# Side-chain swaps in an antibody Fv against a Halioglobus peptidase-domain protein

The target is a peptidase S24/S26A/S26B/S26C domain-containing protein from Halioglobus.

Target sequence: MTSRAHIAEVLREGEALKLTVNGECMMPTLGPGSCITAQKANKYLPGDVLVFTTSHDSMLVHRLLGTLPGERLLCKADREPRPDALLPITRVVGRVIEIEGQPLRTQATKRLTCCLAFAWHLTRLATAKLVPRKTV

Starting Fv, numbered sequentially along each chain: VH: EVQLVESGGGLVQPGGSLRLSCATSGYTLDDYRIHWVRQAPGKGLEWVASIYTEDGSTNYNQRFKGRFTISLDKSKRTAYLQMNSLRAEDTAVYYCASSILFLSDYWGQGTLVTVSS VL: DIQMTQSPSSLSASVGDRVTITCRASQSSSDNVGNLLHWYQQKPGKAPKVLISYAINLQSGVPSRFSGSGSGTDFTLTISSLQPEDFATYYCQHNQNGLLTFGQGTKVEIK

Here is the predicted structure of the unmutated complex.
């Protein structure tokens, strides 16, 4: 039996886990009651739908916008305007490859939209850091 | 390999206190949970408390909140269960278990706590 | 708080029999991704061992005669052809918002 001490080691590459979605934040792609299959991969691409854990004892499924240096991921729920806090890749269970037994095919236009959203949020973060506080 | 070793069980009088230890090894990151689960003789499993190793946040079965306290020494990778105001019905084998992704797939061998006059 | 009702509390069956154990939750999980229900096997004097994770996923090294099903509030563990080594007590365990709840257990005895 292989010891599993890390979220990235829960599943080996290519292994999968079946889960049920309970929320509406990924509508219309995922709805409540949907059975999804999450598959472990070595890397993830913008537009992938990821299952991951949080520090609040929950498991979430959100869309990847992009990857920062240090294997930090920026994800966002489709229905929410704000992205999540940065996510280390070590919290990712896998990407959704099937919904109700049917392959999930993320369209190239959706992937491009995610890349644009990623660039936008990076720009806002850089702009915010360059705006000085009123001290004088 | 992940290993969990409980210690600190023994005989204690009603009203007494006891501290159990759960030493963990084999984890490389601080994003797993340690649980205490007890089993009275001939009875089922009962969850007592949990602690998240990353931020030290805790969860308690309300039956034990106020009497039992879980804590973590990250430098020793050891969780503790402080049990106060012990009663005869607290007699049980106390297991520590660890979970990744909300699945408790590693368990210690248990430590017996006997509360008796 | 979720209450778990597991049935039957005990059963006696012959080798080769199909065995079904059920767990019912008092309410569905509120997690974004649910079915945080697991099945454990415990043999006398030993710590529990995971058989089925997330209601339906067979753990590595567990014989294929074990299977899990269900979602929402109703969950089932099935042993398709009972073997002598399956004498044990079985527990379901549910997670919600960092709280763990075990079913009462089902003792399986081989005739």
């Amino acid at each position: 039996m292989t010891s599993r001490a890390h979220i990235a080691e829960v599943l080996r590459e290519g292994e999968a886990l079946k889960l049920t979605v309970n929320g509406e934040c990924m509508m219309p792609t995922l709805g409540p009651g949907s059975c999804i299959t999450a598959q472990k991969a070595n890397k993830y691409l913008p537009g992938d739908v990821l299952v991951f854990t949080t520090s609040h004892d929950s498991m979430l499924v959100h869309r990847l916008l992009g990857t920062l240096p240090g294997e930090r991921l920026l994800c966002k729920a489709d229905r929410e305007p704000r992205p999540d806090a940065l996510l280390p890749i070590t919290r990712v269970v896998g990407r959704v490859i099937e919904i109700e037994g049917q392959p999930l095919r993320t369209q190239a236009t959706k992937r491009l939209t995610c890349c644009l959203a990623f660039a936008w949020h990076l720009t806002r973060l850089a702009t915010a850091k360059l705006v000085p506080r009123k001290t004088v | 390999e992940v290993q969990l070793v409980e210690s600190g069980g023994g005989l204690v009088q009603p009203g007494g206190s006891l501290r159990l230890s759960c030493a963990t090894s084999g984890y490389t990151l601080d994003d797993y949970r340690i649980h205490w689960v007890r089993q009275a003789p001939g009875k089922g499993l009962e969850w007592v408390a949990s602690i998240y190793t990353e931020d030290g946040s805790t969860n308690y079965n309300q039956r034990f909140k106020g009497r039992f306290t879980i804590s973590l020494d990250k430098s020793k990778r050891t969780a503790y269960l402080q049990m106060n105001s012990l009663r005869a019905e607290d007699t049980a084998v106390y297991y520590c278990a660890s979970s990744i992704l909300f699945l408790s797939d590693y368990w210690g061998q248990g430590t017996l706590v006997t509360v008796s006059s | 708080d979720i209450q778990m009702t597991q049935s039957p509390s005990s059963l006696s069956a012959s080798v080769g029999d199909r065995v079904t154990i059920t767990c019912r939750a008092s309410q569905s999980s509120s997690d974004n991704v649910g079915n945080l229900l697991h099945w454990y096997q415990q043999k006398p004097g030993k710590a529990p061992k995971v058989l089925i994770s997330y209601a339906i996923n067979l753990q590595s090294g567990v014989p294929s005669r074990f299977s899990g099903s269900g979602s929402g509030t109703d969950f089932t563990l099935t042993i398709s052809s009972l073997q002598p080594e399956d004498f044990a007590t079985y527990y379901c365990q549910h997670n919600q918002n960092g709280l763990l709840t075990f079913g009462q257990g089902t003792k399986v005895e081989i005739k």

Every structure and effect described here comes from computational prediction, and none has been measured.

1. In this model, heavy-chain R33Y with light-chain V33T and Y54S appears to leave the binder far worse at binding the target. In the starting design, heavy-chain Arg33 (CDR-H1) forms a salt bridge with target Asp57. Light-chain Val33 (CDR-L1) lies against target Leu19, Met59, Leu60 and Val61, and light-chain Tyr54 (CDR-L2) covers target Leu17, Leu19 and Met59. The mutant has no reliable placement. Losing the charge pair and bringing small polar groups to a hydrophobic surface could both be costly, but the effects cannot be separated. The starting design remains the incumbent.

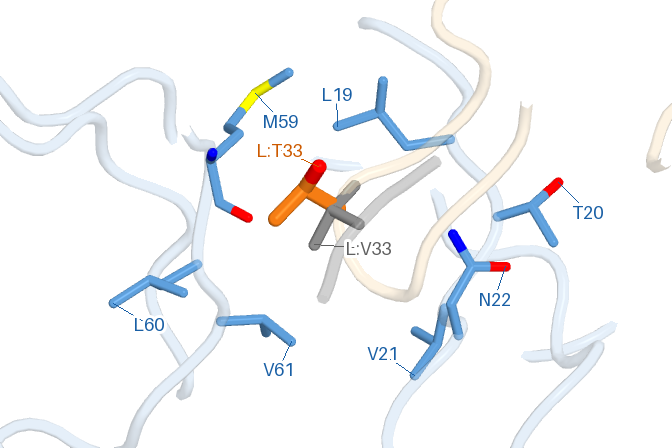
Light-chain V33T, laid onto the earlier pose near target Leu19, Met59, Leu60 and Val61, with the old side chain gray, the new one orange and target residues blue. Throughout, dashed lines are the polar contacts of just the one model drawn; the text goes by what most predictions agree on, which may be fewer bonds.

2. The mutant carrying heavy-chain G56D and F102Y with light-chain L100Y is predicted to bind about as tightly as the incumbent. Heavy-chain Phe102 (CDR-H3) rests on target Thr53, Asp57, Ser58 and Met59. Tyrosine gives up Thr53 but hydrogen-bonds to the backbone of Asp57 and Ser58, while heavy-chain Leu101 loses target Val93. Heavy-chain position 56 has no lasting contact in either form, and light-chain Tyr100 only grazes target Asp57. Polar gains may offset lost packing, and the swaps are dropped.

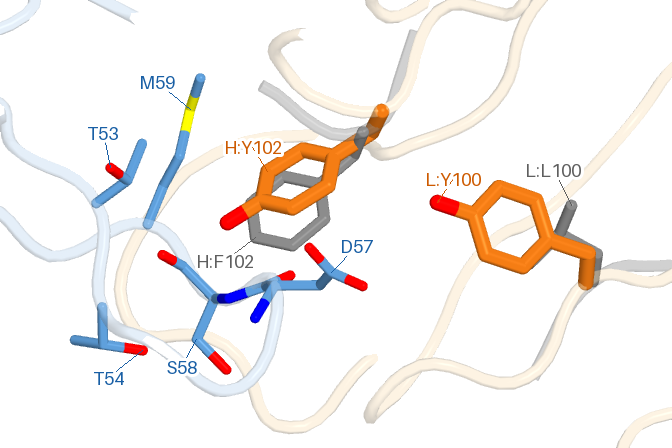
Heavy-chain F102Y and light-chain L100Y with target Thr53, Asp57, Ser58 and Met59.

3. Introduced into this binder, light-chain N32I is a neutral change for predicted binding. Asn32 (CDR-L1) pairs its backbone with target Asn22 and Gly23, touches Cys25 and Leu60, and hydrogen-bonds to the Val61 backbone. Isoleucine retains only the Asn22 pairing and the Leu60 contact. The asparagine amide therefore seems dispensable, and the incumbent stands.

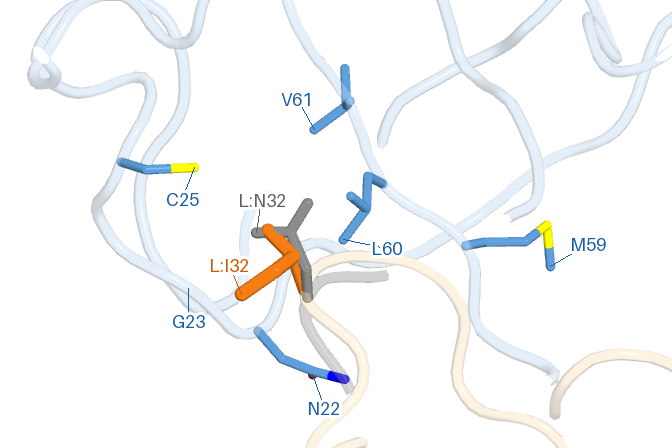
Light-chain N32I with target Asn22, Gly23, Cys25, Leu60 and Val61.

4. According to the prediction, heavy-chain L29I makes the binder no better or worse at holding the target. Leu29 (CDR-H1) leans on target His6, whereas its isomer finds no consistent partner. That contact probably contributes little. Leucine stays.

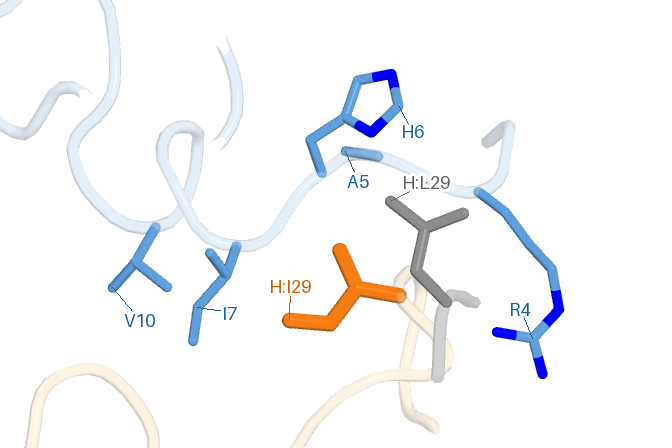
Heavy-chain L29I near target Ala5 and His6, with the old binder laid onto the new pose.

5. What heavy-chain I100L produces in the model is essentially unaltered binding. Ile100 (CDR-H3) meets target Arg4, Ala5, Ile7 and Val10, while leucine reaches only Arg4. A close fit to this N-terminal stretch of the target appears unnecessary, and the swap is not kept.

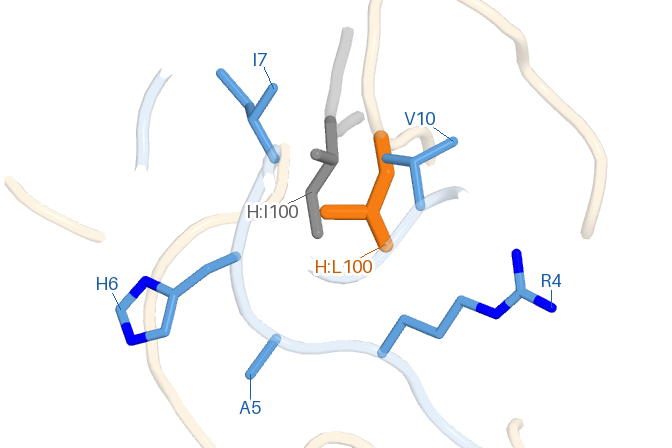
Heavy-chain I100L with target Arg4, Ala5, Ile7 and Val10.

6. Heavy-chain L29Y with light-chain G34Y and N57Y appears, in this model, to leave the binder much worse at binding. Besides the contact between heavy-chain Leu29 and target His6, the swaps involve light-chain Gly34 (CDR-L1), whose backbone pairs with target Thr20, and light-chain Asn57 (CDR-L2), which touches target Leu17 and hydrogen-bonds to the Lys18 backbone. No dependable complex emerges. Large rings may crowd this target strand, and replacing glycine may restrict the loop's shape, though no single swap can be blamed. All are discarded.

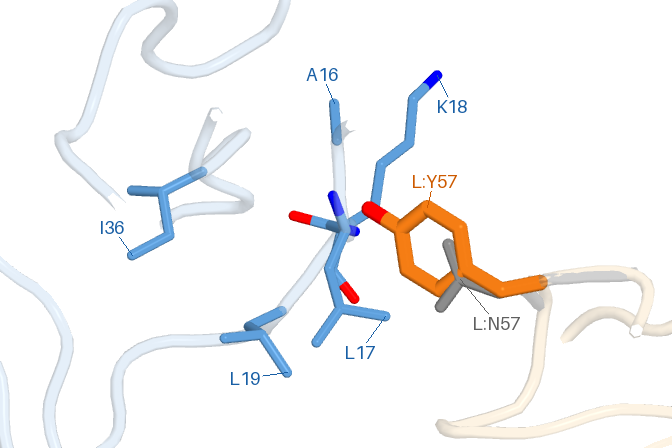
Light-chain N57Y, laid onto the earlier pose beside target Leu17, Lys18 and Leu19.

7. With heavy-chain T28V and light-chain N32T and N35F, predicted binding is about as tight as the incumbent's. Light-chain Thr32 concentrates its hydrogen bonds on target Asn22 and gives up the other partners of asparagine. At light-chain position 35 (CDR-L1), a hydrogen bond to target Thr20 gives way to a ring lying over Thr20 and Asn22. Light-chain Asn57 loses target Leu17, and heavy-chain position 28 stays marginal. Packing may be able to stand in for the polar contact at Thr20, but the incumbent is retained.

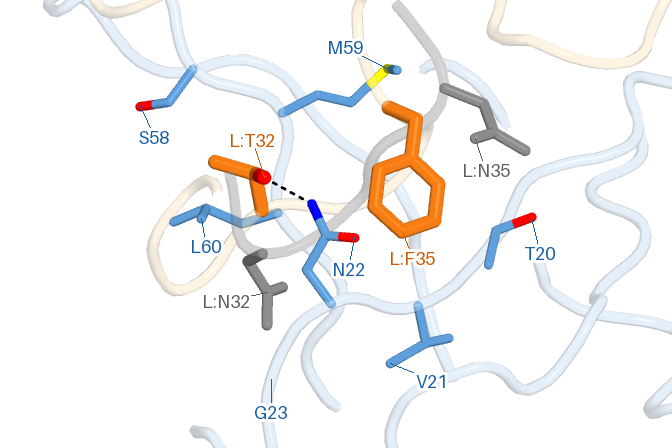
Light-chain N32T and N35F with target Thr20, Asn22, Gly23 and Leu60.

8. Heavy-chain G26M, introduced alone, is a neutral change for computed binding. Neither glycine nor methionine at this CDR-H1 position engages the target steadily, so the added side chain presumably has nothing to bury against. Glycine remains.

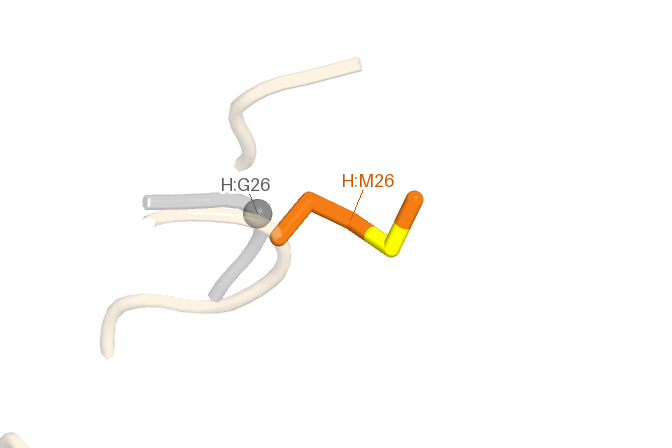
Heavy-chain G26M, with the old binder laid onto the new pose and no target residue close enough to draw.

9. According to the prediction, heavy-chain Y52F with light-chain D31E and Y54T leaves the hold on the target about the same. Heavy-chain position 52 (CDR-H2) trades a glancing contact with target Arg91 for packing on Ser55, whose backbone also gains a hydrogen bond from heavy-chain Arg33. Light-chain Glu31 preserves the backbone hydrogen bond that aspartate makes to target Asn22. Light-chain Thr54 keeps target Leu19 but not Leu17 or Met59, and heavy-chain Leu101 also loses Met59. A ring at light-chain position 54 thus seems optional in this combination. The incumbent is unchanged.

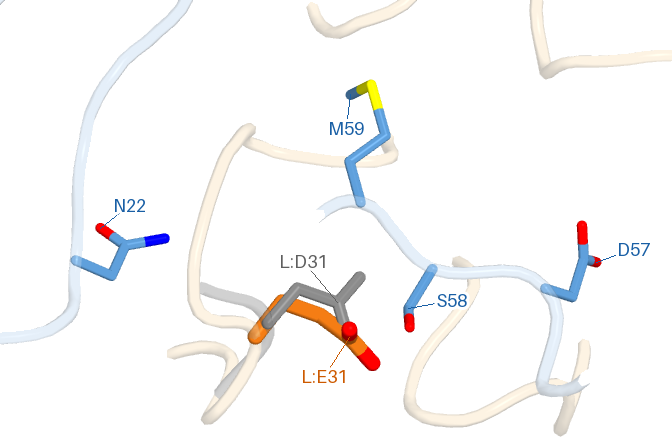
Light-chain D31E with target Asn22, Asp57, Ser58 and Met59.

10. What heavy-chain L101F produces is tighter predicted binding. Leu101 (CDR-H3) sits among target Ile7, Val10, Thr53, Met59 and Val93. Phenylalanine retains Ile7 and Thr53, and light-chain Val33 slips away from target Leu60 and Val61. These contacts do not explain the gain, although a broad, rigid ring may fill the largely nonpolar site better. This mutant becomes the incumbent.

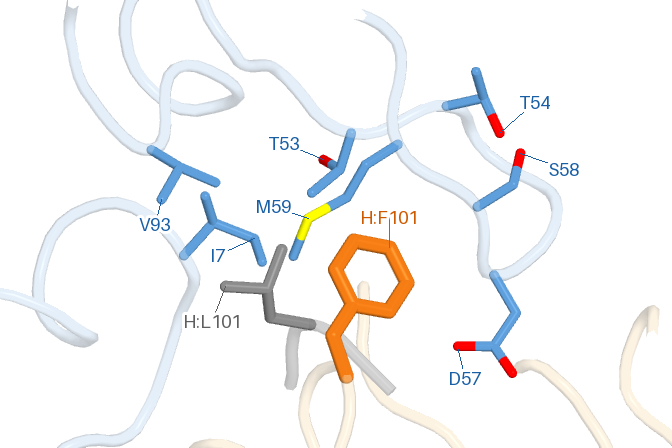
Heavy-chain L101F with target Ile7, Thr53, Met59 and Val93.

11. In this model, heavy-chain F101K, F102I and S104G appear to leave the binder far worse at binding. The pose moves, and Lys101 meets target Val10 in place of Ile7 and Thr53. Position 102, only brushing target Asp57 in the incumbent, now has no stable contact, and position 104 has none before or after. Heavy-chain Tyr52 loses its packing on target Ser55 and its hydrogen bond to Arg91, though light-chain Val33 regains target Leu60 and Val61. Charge at a nonpolar site and the removal of the CDR-H3 rings are plausible causes, neither tested alone. The swaps are rejected.

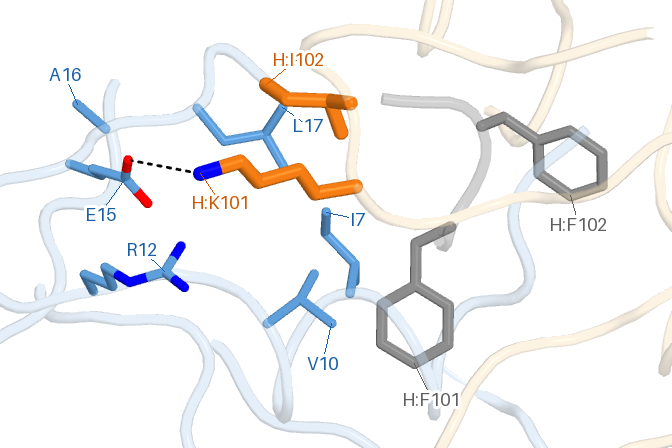
Heavy-chain F101K and F102I near target Ile7, Val10 and Leu17, with the old binder laid onto the new pose.

12. The mutant with heavy-chain T28V and L103F and light-chain Y54V is expected to bind less tightly than the incumbent. Heavy-chain Val28 gains target Ser3 and Phe103 skims target Val10, both from previously unengaged positions. Light-chain position 54 keeps target Leu19 and exchanges Met59 for Leu17, and light-chain Val33 recovers target Leu60. However, heavy-chain Phe101 loses target Ile7. Another ring in CDR-H3 may disturb the seating of Phe101, but that is not isolated. Nothing is carried forward.

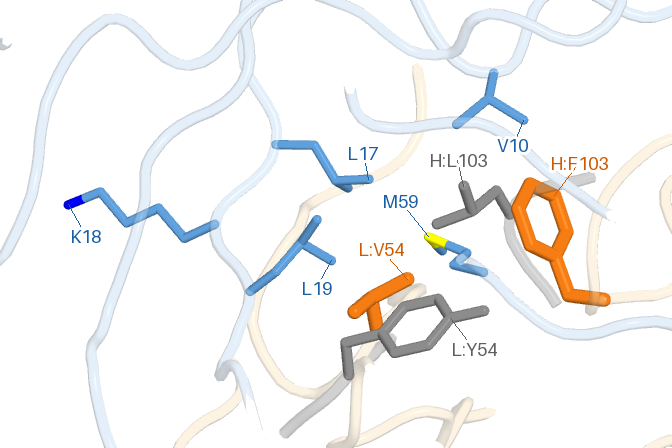
Light-chain Y54V and heavy-chain L103F with target Val10, Leu17, Leu19 and Met59.

13. Introduced into the incumbent, light-chain N97D is a setback for predicted binding. Asn97 (CDR-L3) has no regular partner, whereas aspartate comes just within reach of target Asp57. The hydrogen bond from heavy-chain Tyr52 to target Arg91 also disappears. Repulsion between the carboxylates is a reasonable inference, and asparagine is kept.

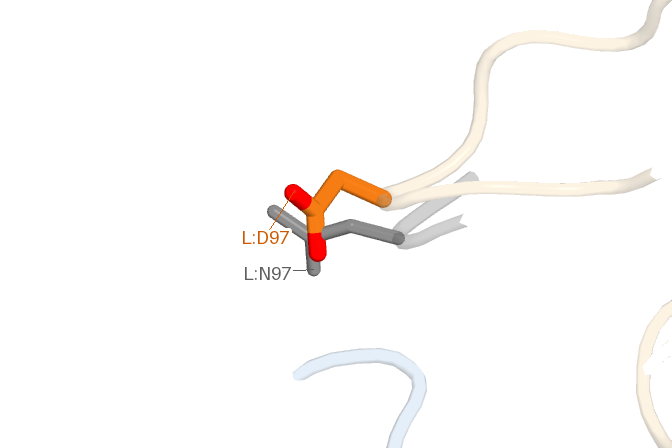
Light-chain N97D, with no target residue close enough to draw.

14. According to the prediction, heavy-chain F102Y and S104G with light-chain N95T make the binder worse at holding the target. Heavy-chain Tyr102 turns a faint contact with target Asp57 into packing and a hydrogen bond, while heavy-chain Tyr52 loses its bond to target Arg91. The other swapped positions stay out of steady contact. Since F102Y also occurs in the neutral mutant 2, the cost may lie in altered loop conformation, which the contacts cannot establish. The incumbent stays.

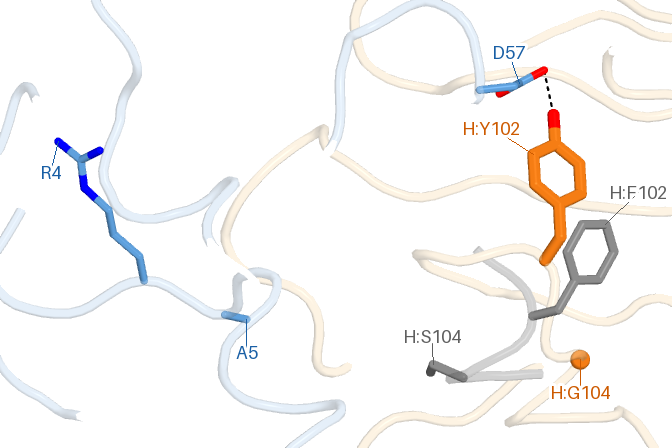
Heavy-chain F102Y and S104G with target Arg4, Ala5 and Asp57.

15. What light-chain N35R produces is much weaker predicted binding. Asn35 hydrogen-bonds to target Thr20, and with arginine the model cannot settle on a complex. Phenylalanine is accommodated here in mutant 7, so bulk or the lost hydrogen bond alone is an unlikely explanation. The positive charge, or the long reach of arginine, more probably conflicts with this site. Asparagine is retained.

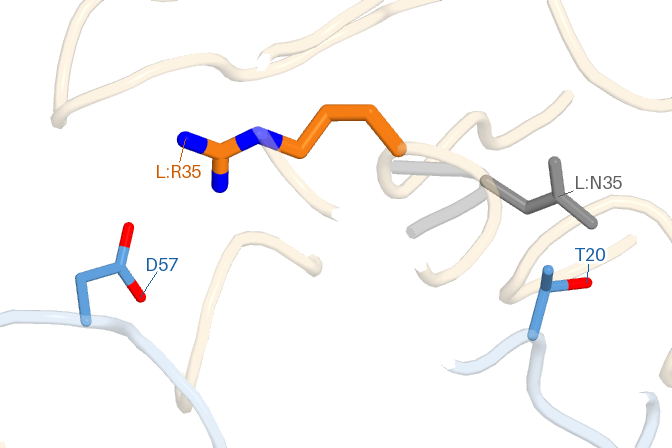
Light-chain N35R, laid onto the earlier pose with target Thr20 and Asp57.

16. In this model, heavy-chain R33A and Y106Q with light-chain N57W appear to leave the binder far worse at binding. The swaps remove the heavy-chain Arg33 salt bridge to target Asp57 and replace heavy-chain Tyr106 (CDR-H3), which hydrogen-bonds to the target Arg4 backbone. They also put a bulky indole where light-chain Asn57 fits against target Leu17 and Lys18. The mutant's placement is uncertain. The result echoes mutants 1 and 6, casting suspicion on both the lost arginine and the added ring without distinguishing them. The incumbent stands.

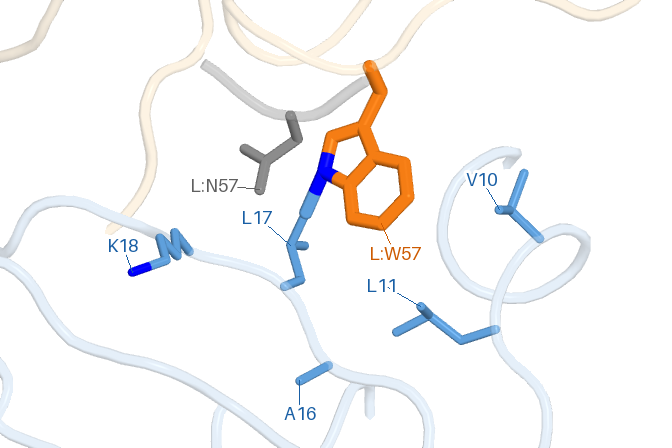
Light-chain N57W with target Val10, Leu17 and Lys18.

17. The mutant combining heavy-chain D31L with light-chain D31G and L100Y is predicted to bind more tightly than the incumbent. Heavy-chain position 31 (CDR-H1) goes from grazing target Arg91 to packing against Thr90 in the same helix. Light-chain position 31 gives up its backbone hydrogen bond to target Asn22 and lies lightly beside Asn22, Ser58, Met59 and Leu60. Light-chain position 100 (CDR-L3) has no persistent contact in either form. As the pose shifts, light-chain Asn32 gains target Cys25, heavy-chain Phe101 exchanges target Ile7 for Val10, and heavy-chain Tyr52 releases target Ser55 and Arg91. Shedding carboxylates and freeing CDR-L1 with a glycine may allow a closer fit, but the credit belongs to the set. All three swaps are kept.

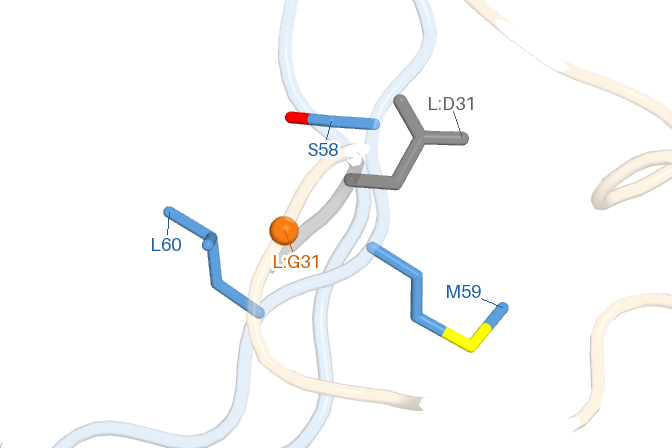
Light-chain D31G beside target Ser58, Met59 and Leu60, with the old binder laid onto the new pose.

The best design overall is mutant 17, which carries heavy-chain D31L and L101F with light-chain D31G and L100Y. Its interface is confidently modelled, and its predicted binding is far better than that of the starting design.

Final sequence: VH: EVQLVESGGGLVQPGGSLRLSCATSGYTLDLYRIHWVRQAPGKGLEWVASIYTEDGSTNYNQRFKGRFTISLDKSKRTAYLQMNSLRAEDTAVYYCASSIFFLSDYWGQGTLVTVSS VL: DIQMTQSPSSLSASVGDRVTITCRASQSSSGNVGNLLHWYQQKPGKAPKVLISYAINLQSGVPSRFSGSGSGTDFTLTISSLQPEDFATYYCQHNQNGLYTFGQGTKVEIK

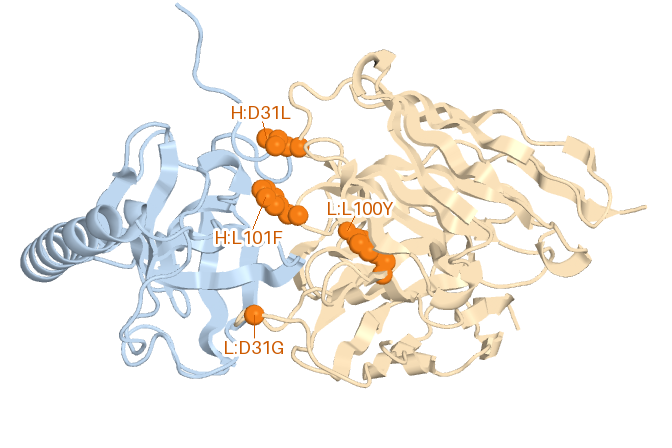
The whole final complex, with the target pale blue, the binder pale orange and side chains that differ from the start as orange spheres.

Against this target, the predictions favor a binder that follows the Leu17–Asn22 stretch with backbone hydrogen bonds and covers the neighboring hydrophobic surface. Light-chain positions 32 and 34 supply backbone pairing, with several side chains tolerated at 32 and glycine retained at 34. Nonpolar light-chain Val33, Leu36 and Tyr54 cover target Leu19 and Met59 between them. Uncharged asparagines at light-chain positions 35 and 57 bond to the backbone of target Thr20 and Lys18.

On the heavy chain, the best-supported preference is phenylalanine at position 101, which finally rests on target Val10, Thr53, Arg91 and Val93. Phe102 covers the target's Asp57–Met59 segment, and Arg33 supplies a positive partner for Asp57. Heavy-chain Leu31 and light-chain Gly31 and Tyr100 are favored only as a group.

The predictions argue most directly against arginine at light-chain position 35 and aspartate at light-chain position 97. With less certainty, since the swaps come in combinations, they also disfavor removing heavy-chain Arg33, placing charge at heavy-chain position 101, and putting large rings at light-chain positions 34 or 57.